Q: The target is the bacterial ribonuclease VapC: MTWLLDGNVLLALQIDSHIHHDRVHRWFGQLKKDRFATCAITQGTLIRMHMRTAVDTSSVAAWTALEQIIQHPKHEWWGNDLSYLEVPHRHLQGSGQVTDAWLAELARRYGGKLATMDSGLSTLHQDVAKLIPL

The starting nanobody, numbered sequentially, is: DVQLVESGGGLVQAGGSLRLSCAASGFTFSDYVMYWGRQAPGKGREWVSGIAPDGDATAYASSVKGRFTISRDNAKNTLYLQMNNLKPEDTALYYCARESTPYGPLEIGYWGQGTQVTVSS

Structure prediction before any mutation:
């Protein structure tokens, strides 16, 4: 199984002081033989949020955090040309759900899952989105 | 105590090969992602390669892909780096390293003392 990690999961994993660090770290340690993935959007979210919320907000620190994730041997890069026109959208209720729907569709196309801490995302996309337990 | 001891470095001509070994002790070797890194004279540390705990996945820096092969023998608690088609720019002190937590995110917590590889033109 390969898990696409949403940007907030990546952030929590890389920042020791993040309120969800222990939650995500514990879940990640339980994956064993499973693999994990990033895509351009989730990597971009990690970088942007690291520069806003980390102890060290420099770009050097943010790109270092990204490098550490990408160098993991179980990491997969999920590149694609998925247009938003191809994303199922009938159930979207607000503009804040648009990126989540795209990430969920990416996970479907790779035959994987989307790991999230957002219960709304996991409820809306139950086929592929899984809530990381507390 | 965690100990990582590298060996197998030496002087080799360009185009040659070397096999580095890293003997690990003080921890359950098969639970950890292991890495090779290197430091050339006057430069910072460079990540070279990594291998998953059970050996089923590997990753390489673009500068060494196709020439270097990382492997592990969990029964012998030993990490290896087979280096082929060596170039003068591969000259460096080579370190093995262990991630800080088992099956966790990449943070290198332990390094060995290193073994010197010198590639003559």
């Amino acid at each position: 199984m390969t898990w696409l990690l949403d940007g907030n999961v990546l952030l929590a994993l890389q920042i020791d002081s993040h309120i969800h660090h222990d939650r995500v770290h514990r879940w990640f340690g339980q994956l064993k033989k499973d693999r994990f993935a990033t895509c351009a959007i989730t990597q971009g979210t990690l970088i942007r949020m690291h520069m806003r919320t980390a102890v060290d907000t420099s770009s050097v620190a943010a790109w270092t955090a990204l490098e550490q994730i990408i160098q993991h041997p179980k990491h997969e890069w999920w590149g694609n040309d998925l247009s938003y026109l191809e994303v199922p959208h009938r159930h979207l209720q607000g503009s804040g759900q648009v990126t989540d729907a795209w990430l969920a569709e990416l996970a479907r196309r790779y035959g994987g899952k989307l790991a999230t801490m957002d219960s709304g995302l996991s409820t809306l996309h139950q086929d592929v989105a899984k809530l990381i337990p507390l | 105590d965690v100990q990582l001891v590298e060996s197998g470095g030496g002087l080799v001509q360009a185009g040659g090969s070397l096999r580095l070994s890293c003997a690990a002790s003080g921890f359950t070797f098969s639970d950890y992602v292991m890495y090779w890194g290197r430091q050339a004279p006057g430069k910072g540390r460079e990540w070279v390669s990594g291998i998953a705990p059970d050996g089923d996945a590997t990753a390489y820096a673009s500068s060494v892909k196709g020439r270097f092969t990382i492997s592990r023998d969990n029964a012998k608690n030993t990490l290896y780096l087979q280096m082929n088609n060596l170039k003068p720019e591969d000259t460096a002190l080579y370190y093995c390293a262990r991630e800080s937590t088992p099956y966790g995110p990449l943070e290198i917590g332990y390094w060995g003392q290193g073994t010197q590889v010198t590639v003559s033109s």

A: All structures and binding effects here are computed predictions, not measurements.

Q: The binder's E107, in CDR3, sits near the like-charged target D16. What happens to binding with E107R?

A: Predicted binding increases, and this design becomes the parent. R107 forms a salt bridge with target D16 and a hydrogen bond to the target's Q14 backbone. Binder P105 and L106 also gain backbone bonds to Q14. Replacing repulsion with attraction probably helps.

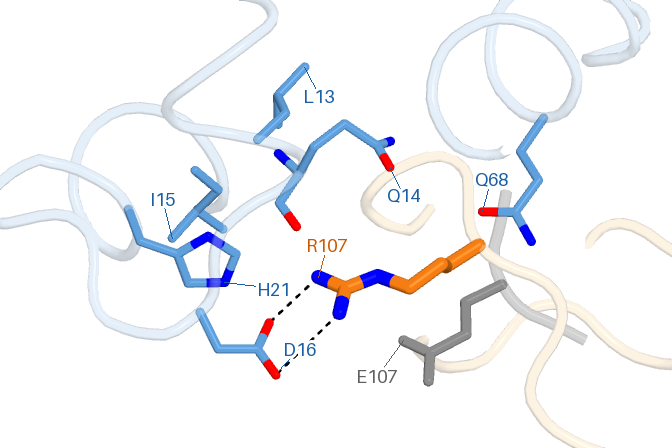
E107R near target Q14 and D16, with the old side chain gray, the new one orange and target residues blue. The close-ups each come from a single predicted structure, whose polar contacts are dashed; only those that persist from model to model count as bonds in the text.

Q: G50, in CDR2, only grazes target P73. What does G50V mean for engagement?

A: Probably far weaker engagement, so the parent stays. No reliable bound arrangement emerges, leaving no contacts to interpret. There may be no room for a branched side chain.

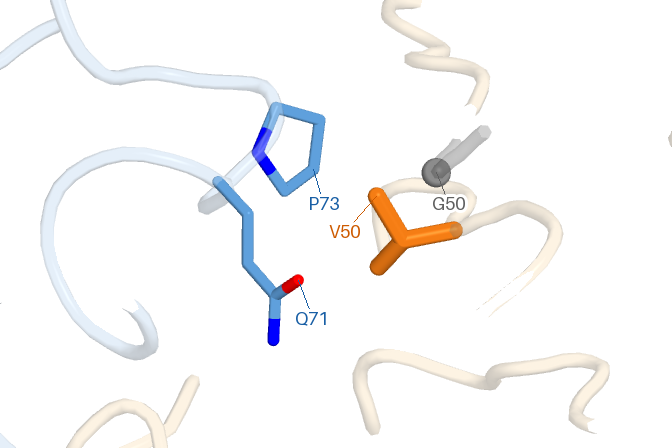
G50V beside target Q71 and P73.

Q: L106, in CDR3, nestles among target L13, F28, F36, I69 and H72, with its backbone bonded to Q14. Could L106I weaken the interaction?

A: Unlikely; it should strengthen it, and the substitution carries forward. Isoleucine keeps those contacts, while the backbones of binder Y103 and G104 gain hydrogen bonds to target H25 and binder T101 loses its own. Branching nearer the backbone may settle the loop differently.

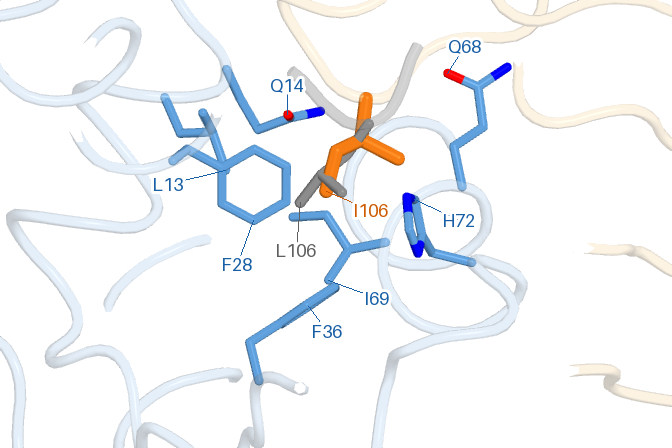
L106I among target L13, F28, F36, I69 and H72.

Q: S100, in CDR3, has no steady target contact. Is S100K likely to make the binder stickier?

A: No, it is predicted to be less sticky. Lysine gains a salt bridge with target D16, but binder I106 loses contact with target L13. Since binder R107 already pairs with D16, a second positive charge may add little and disturb the loop.

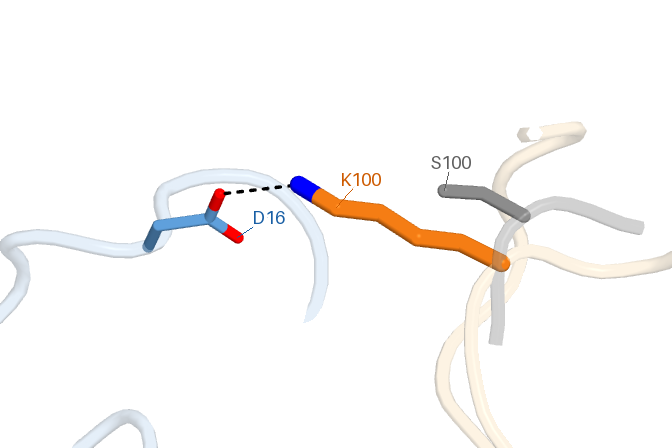
S100K with target D16.

Q: P105, in CDR3, rests against target Q14, D16 and H21. Could P105T cost the binder some grip?

A: Yes, the modelled grip loosens. Threonine only brushes the target, and binder G104 and I106 lose their backbone bonds to it. Proline's ring probably holds its neighbours in position.

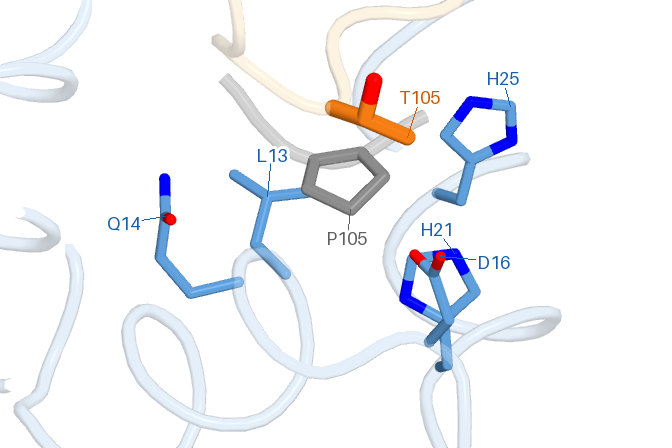
P105T near target Q14, D16 and H21.

Q: Y35, in CDR1, lightly touches target Q71, H72 and P73. Does Y35K compromise recognition?

A: Yes, predicted recognition suffers badly. Lysine finds no steady partner, and binder Y103 and G104 lose their bonds to target H25. The tyrosine may support CDR3 despite making little target contact itself.

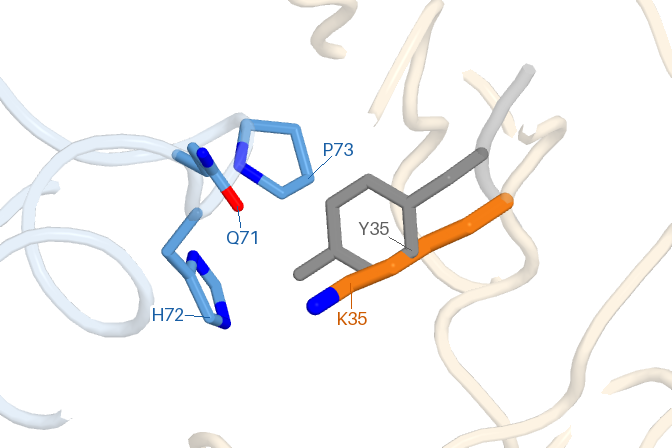
Y35K beside target Q71, H72 and P73.

Q: A57, in CDR2, lies against target P73 and K74. What happens to binding with A57L?

A: Computed binding decreases sharply. Leucine additionally reaches target R35, but binder D56 loses its salt bridge to target K74, and binder Y103 its bond to target H25. The extra bulk probably disrupts a close fit.

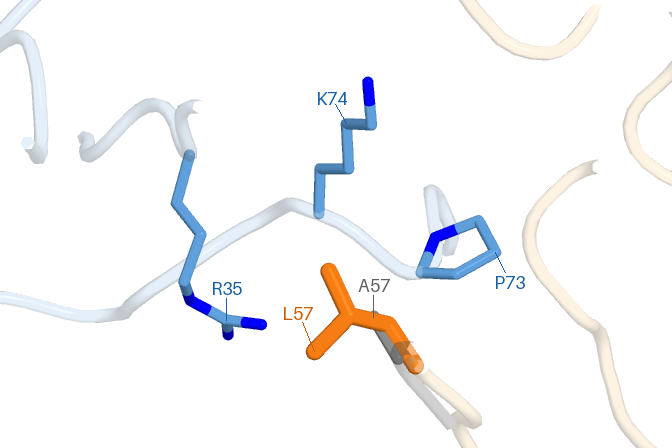
A57L with target R35, P73 and K74.

Q: Back at binder Y35, which skims target Q71, H72 and P73, what is the consequence of Y35V?

A: Probably weaker engagement. Valine makes no lasting target contact, and the same two backbone bonds to target H25 disappear as with lysine. A small hydrophobic group seems unable to replace tyrosine.

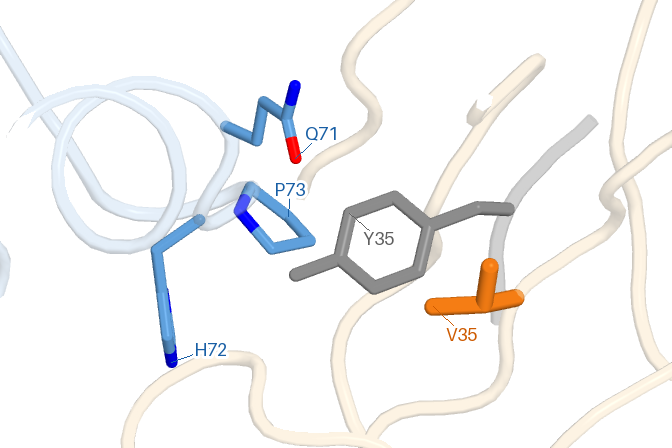
Y35V near target Q71, H72 and P73.

Q: G104, in CDR3, bonds through its backbone to target H25. Could G104Q weaken the interaction?

A: Yes, it is expected to. Glutamine leans on H25 in place of that bond, and binder I106 loses its bond to target Q14. The loop may need a backbone shape that glycine adopts most easily.

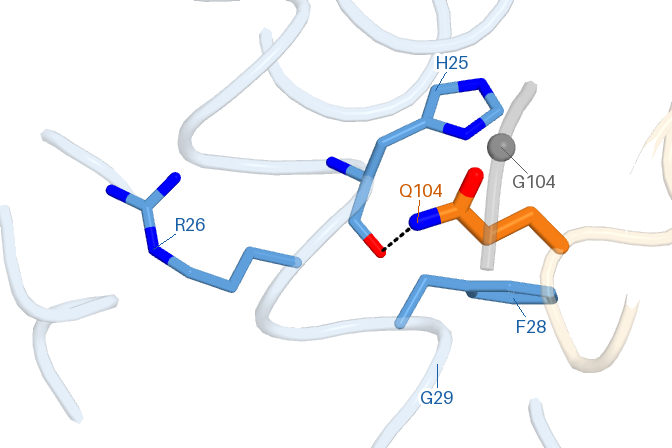
G104Q near target H25 and F28, with the old binder laid onto the new pose.

Q: Y103, in CDR3, touches target G29 and bonds through its backbone to target H25. Is Y103N likely to make the binder stickier?

A: No, predicted binding is about the same, and the parent keeps tyrosine. Asparagine retains the bond and rests against H25. Binder P102 gains a backbone bond there too, while binder R107 loses its links to target Q14 and D16. These changes may cancel out.

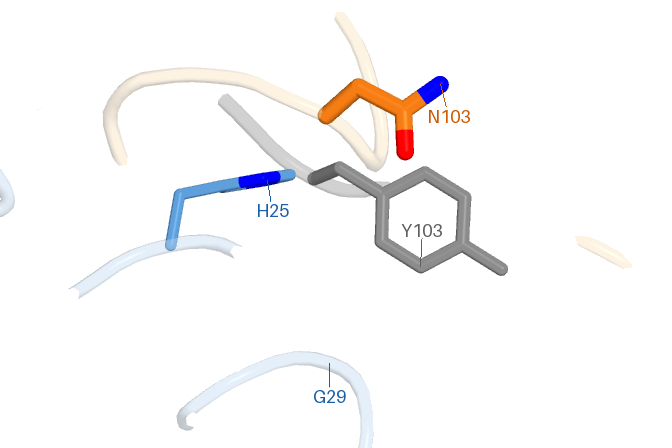
Y103N with target H25 and G29.

Q: Could Y35Q, replacing the binder tyrosine at the edge of target Q71, H72 and P73, cost some grip?

A: Yes, the computed grip loosens. Glutamine has no stable target contact, and binder Y103, G104 and I106 lose their backbone bonds to the target. Polarity alone apparently cannot support the loop.

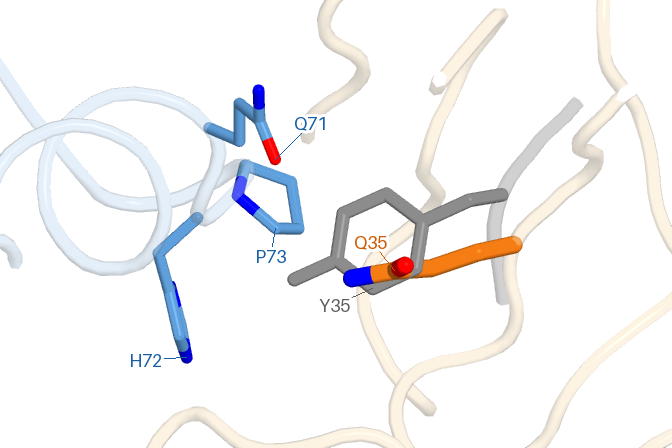
Y35Q beside target Q71, H72 and P73.

Q: A52, in CDR2, sits against target K74. Does A52Y compromise recognition?

A: Yes, modelled recognition is compromised. Tyrosine adds contacts with target K32 and H72, but binder Y103 and G104 lose their bonds to target H25. The large ring may nudge CDR3 out of alignment.

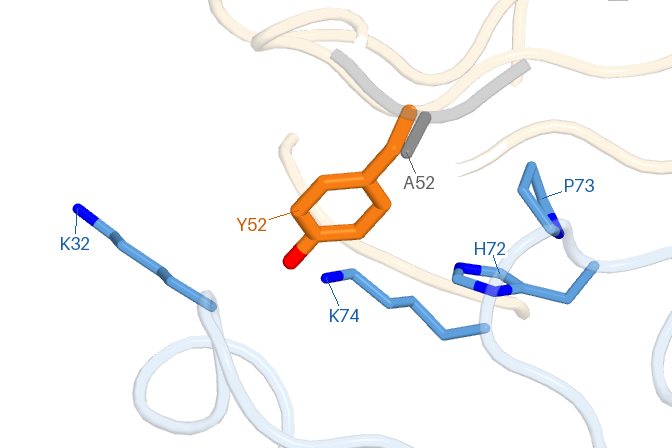
A52Y among target K32, H72 and K74.

Q: T101, in CDR3, has no steady target contact in the parent. What happens to binding with T101G?

A: Predicted binding increases, making this the new parent. Glycine makes no steady contact either, and binder R107 loses its bond to target Q14, so the contacts don't explain the gain. Glycine might relieve strain in the loop.

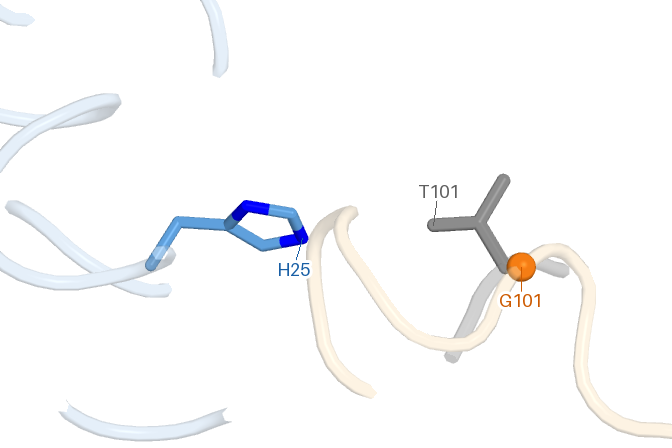
T101G with target H25.

Q: Binder Y35 still grazes target Q71, H72 and P73. What is the prediction for Y35F?

A: Probably weaker engagement. Phenylalanine brushes only Q71. It lacks just the hydroxyl, so that group appears to matter, although no hydrogen bond to the target accounts for it.

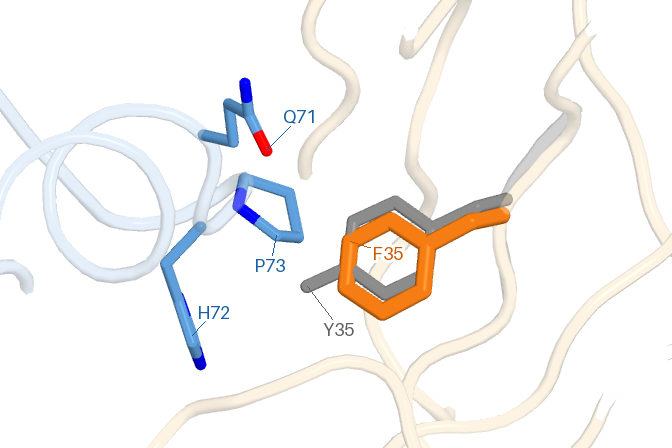
Y35F near target Q71, H72 and P73.

Q: Binder I106 now contacts target L13, F28, I69 and H72 and bonds to Q14. Could reverting with I106L weaken the interaction?

A: Yes, weakening is predicted. Leucine keeps those contacts and adds target F36, but binder Y103 and G104 lose their bonds to target H25. This mirrors the forward substitution, suggesting that isoleucine helps through loop shape.

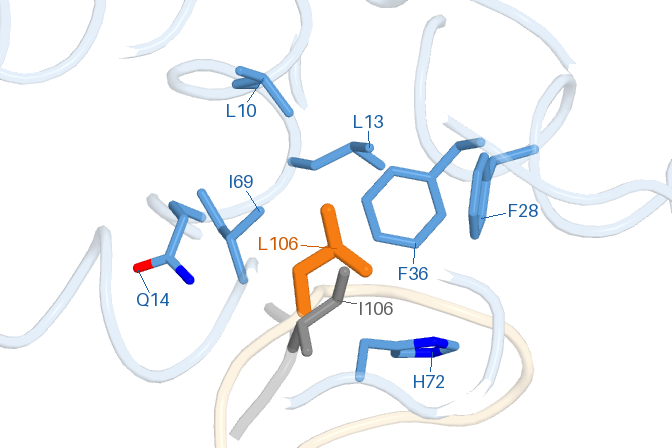
I106L among target L13, F28, F36, I69 and H72.

Q: Binder P105 still lies against target Q14, D16 and H21. Is P105M likely to make the binder stickier?

A: No, it is expected to be far less sticky. Methionine contacts target H25 instead, and binder Y103 and G104 lose their bonds there. As with threonine, losing the ring probably unsettles the loop.

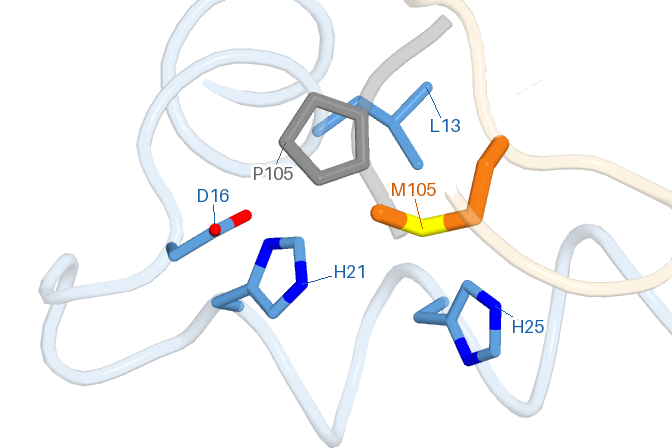
P105M near target D16, H21 and H25, with the old binder laid onto the new pose.

Q: Binder G104 keeps its backbone bond to target H25 in this parent. Could G104M cost some grip?

A: Yes, the predicted grip loosens greatly. Methionine touches target H21 instead, binder P105 leaves target Q14 and D16, and binder D56 loses its salt bridge with target K33. Together with glutamine, this suggests that long side chains fit poorly here, polar or not.

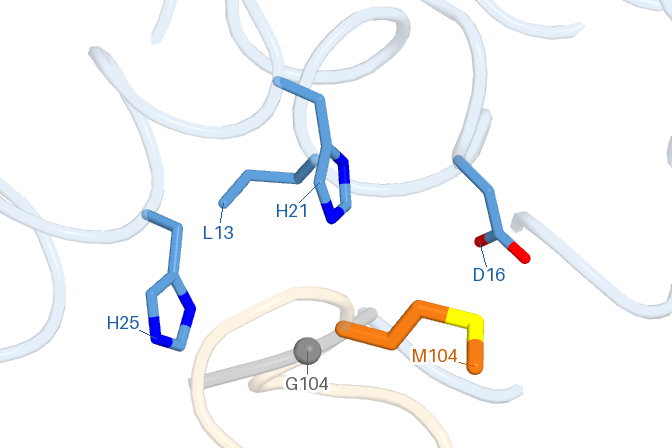
G104M with target D16, H21 and H25.

Q: Does I106Y, at the binder position seated among target L13, F28, I69 and H72, compromise recognition?

A: Yes, severely, in the prediction. The binder shifts, tyrosine lies against target H25, and binder D54 and D56 lose their salt bridges. The ring is probably too large for the hydrophobic pocket.

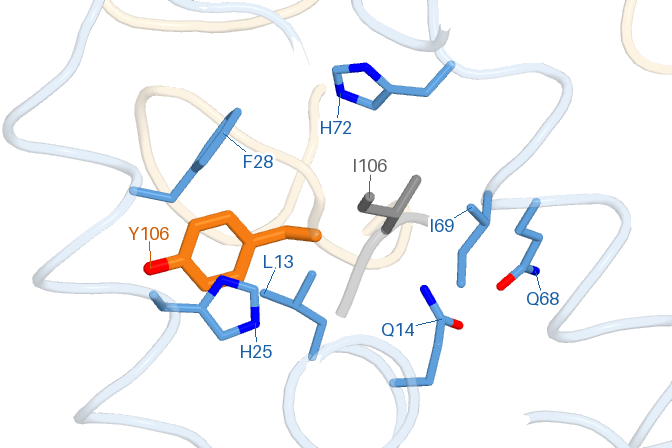
I106Y near target L13, H25, F28, I69 and H72.

Q: Which design comes out best overall?

A: The one carrying E107R, L106I and T101G. It is predicted to bind far better than the start, with a confidently modelled interface.

Its sequence is: DVQLVESGGGLVQAGGSLRLSCAASGFTFSDYVMYWGRQAPGKGREWVSGIAPDGDATAYASSVKGRFTISRDNAKNTLYLQMNNLKPEDTALYYCARESGPYGPIRIGYWGQGTQVTVSS

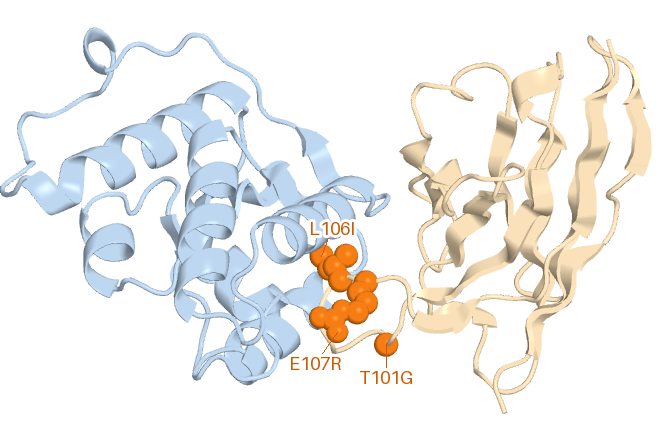
The final complex, with the target pale blue, the binder pale orange and the substituted positions as orange spheres.

Q: What does this target want from a binder?

A: The predictions favor a precisely shaped CDR3. Isoleucine at 106 fills the pocket of target L13, F28, I69 and H72. Proline at 105 and glycine at 104 appear to position the backbone for bonds to target H25 and Q14. Glycine beats threonine at 101, while 103 accepts tyrosine or asparagine. Arginine beats glutamate at 107, though it ends up resting against target Q68, so avoiding negative charge near target D16 may matter more than keeping a salt bridge.

Elsewhere, the favored binder pairs acidic D54 and D56 with the target's K33 and K74, and keeps small alanines at 52 and 57. Binder V33 and W47 cover target Q71 to P73, with glycine retained at 50 and tyrosine at 35. The predictions argue against extra bulk in CDR2, lysine at 100, tyrosine at 106, and new side-chain contacts gained at the expense of CDR3's backbone hydrogen bonds.